The target is the mitochondrial J-type co-chaperone jac1 of Schizosaccharomyces pombe: FHSSSCQSEAKNFYKQFEGDISDPPPKGPFDIDLGALKSSYLRKMKTLHPDVAQGKDAALAQRDSAELSKAYNTLKAPLTRAEYILQLQGINPVSEDISNSDPEFLMEIMDVHENISASRDSPEKLLQLSQENQGRKVQEINEIRKAMESSNWDSALLYVNRLRYWNTIDKILHDL

The starting binder is a 118-residue nanobody: EVQLVESGGGLVQPGGSLTLSCAASGSIFSINALAWYRQAPGKKRELVAGITSGGSTVYMDSVKGRFTISRDNAKNSVYLQMNSLRAEDTAVYYCARYPWLSRGYDYWGQGTLVTVSS

A model of the two together, with the target as the first chain:
Amino acid sequence: FHSSSCQSEAKNFYKQFEGDISDPPPKGPFDIDLGALKSSYLRKMKTLHPDVAQGKDAALAQRDSAELSKAYNTLKAPLTRAEYILQLQGINPVSEDISNSDPEFLMEIMDVHENISASRDSPEKLLQLSQENQGRKVQEINEIRKAMESSNWDSALLYVNRLRYWNTIDKILHDL
Amino acid sequence: EVQLVESGGGLVQPGGSLTLSCAASGSIFSINALAWYRQAPGKKRELVAGITSGGSTVYMDSVKGRFTISRDNAKNSVYLQMNSLRAEDTAVYYCARYPWLSRGYDYWGQGTLVTVSS
Repeated sequence: FHSSSCQSEAKNFYKQFEGDISDPPPKGPFDIDLGALKSSYLRKMKTLHPDVAQGKDAALAQRDSAELSKAYNTLKAPLTRAEYILQLQGINPVSEDISNSDPEFLMEIMDVHENISASRDSPEKLLQLSQENQGRKVQEINEIRKAMESSNWDSALLYVNRLRYWNTIDKILHDL
Repeated sequence: EVQLVESGGGLVQPGGSLTLSCAASGSIFSINALAWYRQAPGKKRELVAGITSGGSTVYMDSVKGRFTISRDNAKNSVYLQMNSLRAEDTAVYYCARYPWLSRGYDYWGQGTLVTVSS
């Protein structure tokens, strides 16, 4: 009666795409070939389509389809991918307050919010701020990659929290 | 390109005061967050105080209440008023664009030496 181990393997998002993408850090790279991931997702979704399943198998296919979609959407974006990898390492990726312990980051956040507020009515300035924010996201993703590939989980958590802030800023700029 | 030039350092006794100045050439001053950093011998460079383009300020804990950062956009200058100086404040002080300097996008200037000693 050894039921617990099989359920853990079935819920690993990387296992859903085994053979089509690399293992997660530390075994493999942080980056994923997004074309390969999408192709694997679409191919596997075809086999789970309700038209090819019957009765009880149709209900299981629906549930498995939902799980595959969750895995795909989690792995395709750098932030959610990194949060998931931290969870695989037993680390809670949600941190409540990074700004209290990092005055440089606090200063950067304040300056960004001030510039957005001052530029609210200028599409040209808002575009420039958005481009600058993409640069911030790239930098944090680079640091996440380095930290995870060297098994530096404390640094990985730090940079994941920073990337989450910049993703929030990105959403603010897009919703204006 | 744009240069930031620090001045106002010197030898001062514990408890004394100094005002550091940073003059910028070019157009980046009024649209950038600016900061003072310091580096003591054998130690890492650290943020001392920062001021956003909108005038909001940040200070490291050990200088709060003793140091004041300010800016004068018309003169392209940023200042650091240092009061109640201690021996631990001895360092070379640098003015820089913030936060892009910590990410390697800008240059450090030559700095200005502050020595707090009897």

Residues are numbered sequentially along each chain, not by an antibody scheme. All structures and binding outcomes here are computed rather than measured.

The site is a helical surface where jac1's nonpolar P103, M107 and M110 lie among the acidic E104, E108, D111 and E114. The nanobody's framework residues Y37 and L47 rest against E104. In CDR2, V58 covers P103 and M107, while T52, S56 and the backbone of G54 hydrogen-bond to E114. In CDR3, Y98 lies against E104 and M107, and R103 forms salt bridges with E108 and E140. This design is the first baseline, and any mutant that improves on the baseline replaces it.

## Mutant 1: V58Y and R97A

Under V58Y in CDR2 and R97A in CDR3, predicted affinity does not move appreciably. Tyrosine covers the same target residues as valine, P103 and M107, so its larger ring seems to add little. Position 97 makes no lasting contact in either form. The baseline stays.

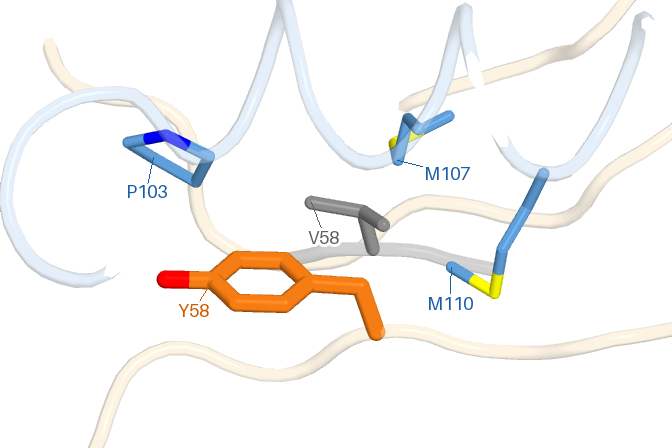
V58Y beside target P103, M107 and M110, with the old side chain gray, the new one orange and target residues blue. Throughout, dashed lines are the polar contacts of just the one model drawn; the text follows the consensus of the predictions, so the two can differ.

## Mutant 2: R97T and S102K

Computed against the baseline, the CDR3 changes R97T and S102K come out slightly positive for binding. Neither position steadily engages jac1, before or after. Elsewhere, binder V58 picks up target L106 and binder P99 leaves target E108, but the contacts do not clearly explain the gain. Both changes carry forward.

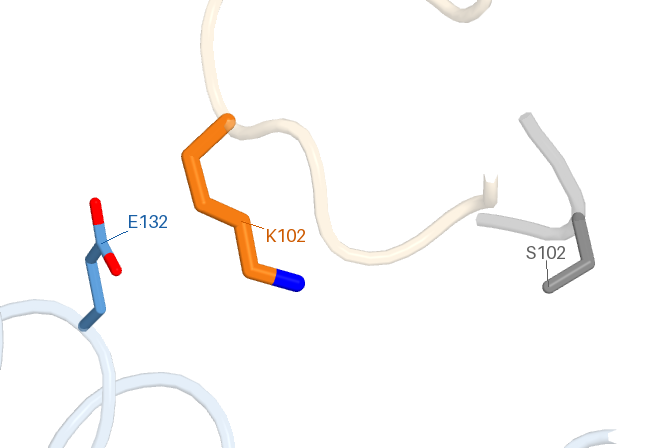
S102K near target E132, with the old binder laid onto the new pose.

## Mutant 3: I31R, T97A and K102S

After I31R, T97A and K102S, the binder is predicted to hold jac1 about as tightly as the baseline does. In CDR1, an isoleucine with no steady partner becomes an arginine near target K125, an unpromising meeting of positive charges. Binder S102 only grazes target Q139, and A97 stays out of contact. None is kept.

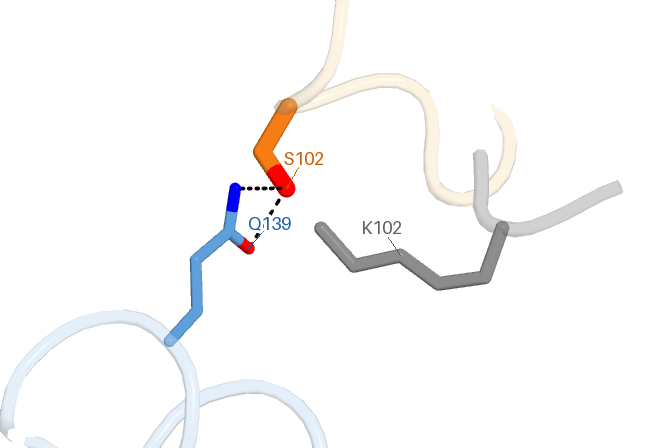
K102S near target Q139, with the old binder laid onto the new pose.

## Mutant 4: T97A, Y98H and K102S

T97A, Y98H and K102S together tie with the baseline in modelled binding. Binder Y98 hydrogen-bonds to the backbone of target E104 and leans on E104, M107 and E108, whereas the smaller histidine keeps none of this. The tyrosine may therefore contribute less than its contacts imply, although the other changes could mask a loss. The baseline stands.

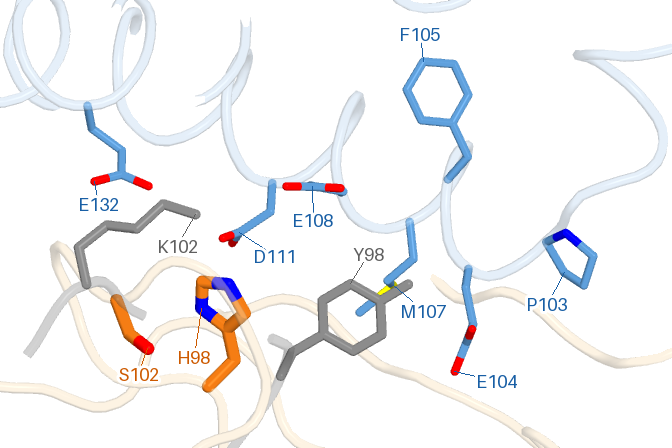
Y98H and K102S, with target residues including E104, M107, E108 and E132.

## Mutant 5: K102R

There is reason to expect that K102R makes binding weaker. Where the lysine has no steady partner, the arginine forms salt bridges with target E108 and E140, but also approaches the positive R162. Meanwhile, framework L47 loses target P103 and E104. The new ion pairs may come at the cost of packing elsewhere, and the change is dropped.

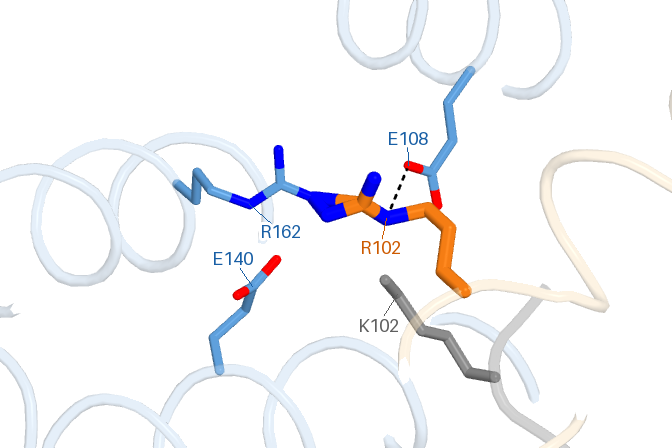
K102R among target E108, E140 and R162, with the old binder laid onto the new pose.

## Mutant 6: V58I, T97A and K102S

Under V58I, T97A and K102S, computed affinity stays about level. Isoleucine adds a carbon at position 58 yet meets the same nonpolar target residues, P103, L106 and M107, so valine appears sufficient. Positions 97 and 102 remain unengaged, and the baseline is unchanged.

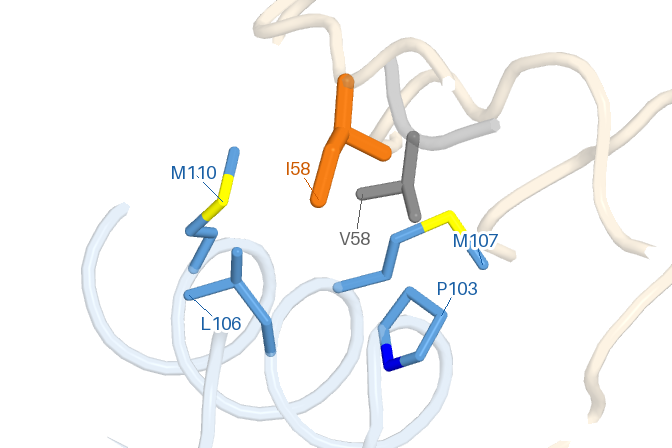
V58I beside target P103, L106, M107 and M110.

## Mutant 7: T97A, K102R and R103S

The computed outcome of T97A, K102R and R103S is flat for binding. Binder R102 again pairs with target E108 near R162, and now hydrogen-bonds to Q139. Binder R103 has no stable contact in this baseline, so serine removes none. The accompanying changes seem to offset the cost of K102R, though neither is isolated. Nothing carries forward.

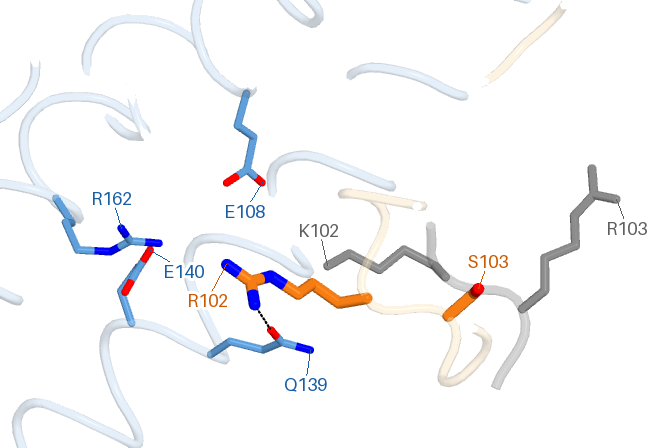
K102R and R103S near target E108, Q139, E140 and R162, with the old binder laid onto the new pose.

## Mutant 8: I28T and Y98R

After I28T and Y98R, the binder is predicted to hold jac1 more tightly than the baseline does. Position 98 trades the tyrosine's contacts around target E104 for a salt bridge with D111, chemistry that suits this acidic helix. Binder W100 and L101 gain packing against target K125 and Q128, respectively, while binder S53 loses its hydrogen bonds to D111 and N115.

Position 28, in CDR1, has no lasting contact either way, so the arginine is the likelier cause, but the changes are not tested separately. Both enter the baseline.

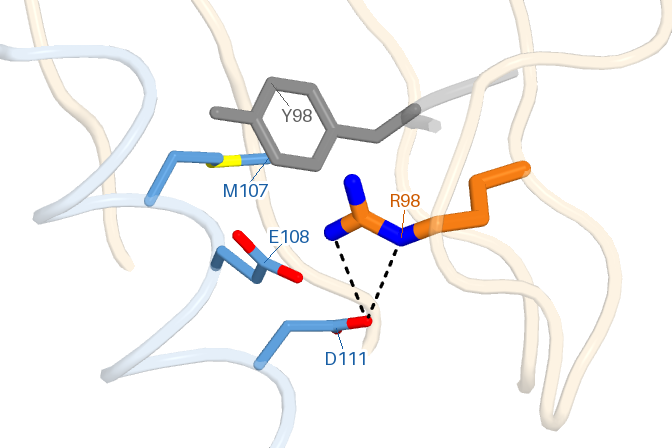
Y98R beside target M107, E108 and D111, with the old binder laid onto the new pose.

## Mutant 9: L101Y and K102E

When L101Y and K102E are set against the baseline, the predicted advantage goes to the baseline. Leucine's packing against target Q128 and L129 disappears, and both new residues make backbone hydrogen bonds with E132. Binder R103, which by now has a salt bridge with E132, loses it. Adding a negative charge near that glutamate plausibly disturbs the loop, though either change could contribute. Both are dropped.

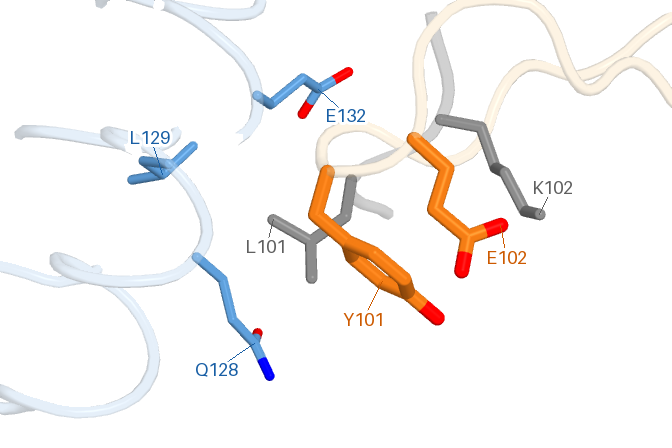
L101Y and K102E beside target Q128, L129 and E132.

## Mutant 10: V58I and G104K

V58I with G104K is expected to make binding neither stronger nor weaker. Isoleucine adds target P103 and M110 to valine's L106 and M107, but binder T52 loses M110, so packing may simply be redistributed. The new CDR3 lysine finds no steady partner. The baseline stays.

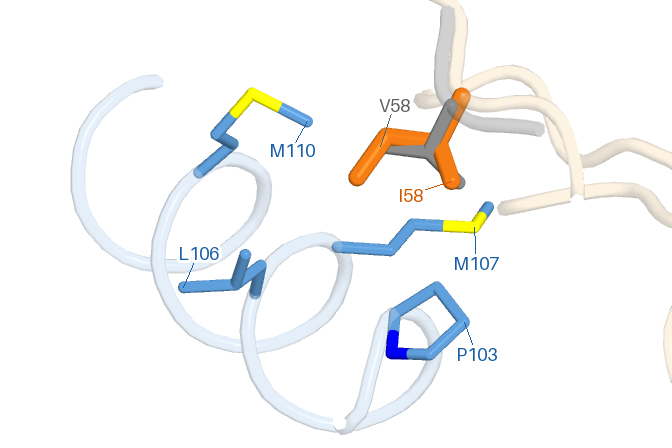
V58I against target P103, L106, M107 and M110.

## Mutant 11: K102S

Under K102S alone, predicted affinity moves upward. Lysine and serine both only brush target R136, so the contacts do not explain the gain. Removing a positive charge near that arginine may help in this version of the loop; earlier mutants containing K102S, all with other changes and without R98, only tie. The starting serine returns to the baseline.

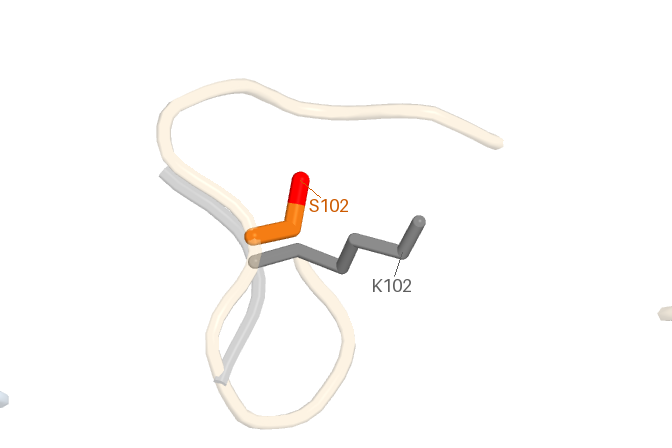
K102S, with no target residue close enough to be drawn.

## Mutant 12: I31S and L101Y

Computed against the baseline, I31S with L101Y is flat for binding. Binder S31 just reaches target N115. The tyrosine keeps leucine's contact with target Q128 and adds a backbone hydrogen bond there, but lacks L129. Its tolerance here points toward K102E as the trouble in mutant 9, although the backgrounds differ. Neither change is kept.

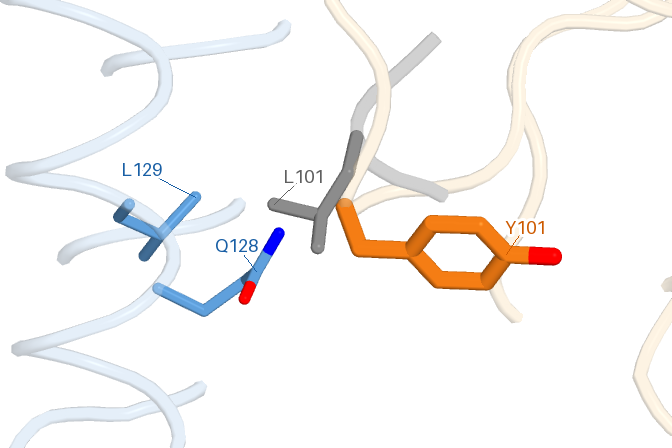
L101Y beside target Q128 and L129.

## Mutant 13: S53Y

After S53Y, the modelled binder holds jac1 slightly more loosely than the baseline does. This CDR2 serine lightly touches target D111, E114 and N115, while tyrosine only skims E114, and neighbouring binder T52 loses target M110. The bulky ring may unsettle the loop without finding a surface of its own. Serine stays.

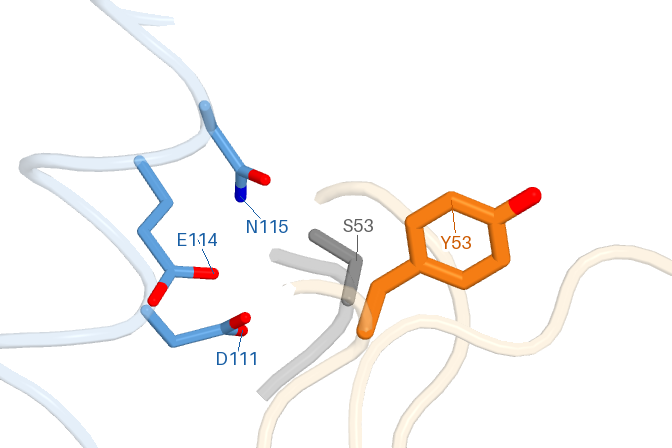
S53Y near target D111, E114 and N115.

## Mutant 14: I31S

I31S alone against the baseline is a tie in predicted binding. Neither side chain engages jac1 steadily, which fits a peripheral role for this CDR1 position. The change is not kept.

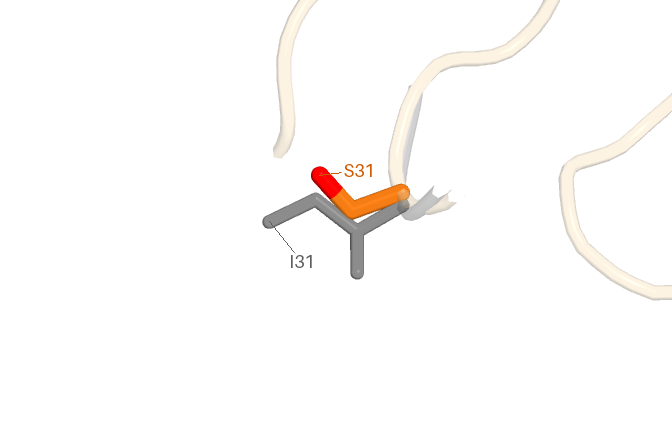
I31S, with no target residue near enough to be drawn.

## The resulting design

The best design is mutant 11, which differs from the start by I28T, R97T and Y98R. Its predicted binding is far better than the start's, and its modelled interface is moderately confident.

Its sequence is: EVQLVESGGGLVQPGGSLTLSCAASGSTFSINALAWYRQAPGKKRELVAGITSGGSTVYMDSVKGRFTISRDNAKNSVYLQMNSLRAEDTAVYYCATRPWLSRGYDYWGQGTLVTVSS

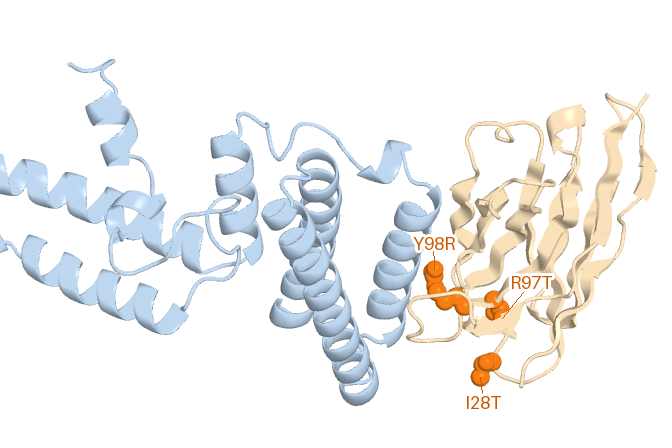
The final complex, with jac1 pale blue, the binder pale orange and the side chains that differ from the start as orange spheres.

## What jac1 wants from a binder

The predictions favor a binder that covers jac1's nonpolar patch and gives the surrounding acids polar partners. Binder V58 lies over target P103, L106, M107 and M110, and larger residues there show no benefit. Framework Y37 and L47 meet target E104, while the small T52, G54 and S56 hydrogen-bond to E114. These five are never varied, so their importance is inferred from structure alone.

In CDR3, the favored design pairs R98 with target D111 and R103 with target E132. Between them, the large hydrophobic W100 and L101 cover the region of target K125, Q128 and L129, with tyrosine apparently tolerated at 101.

The predictions prefer small, neutral serine at binder positions 53 and 102 in this design. They argue against a bulky ring at 53, against charge at 102 once R98 is present, and against new salt bridges that come with a loss of existing packing.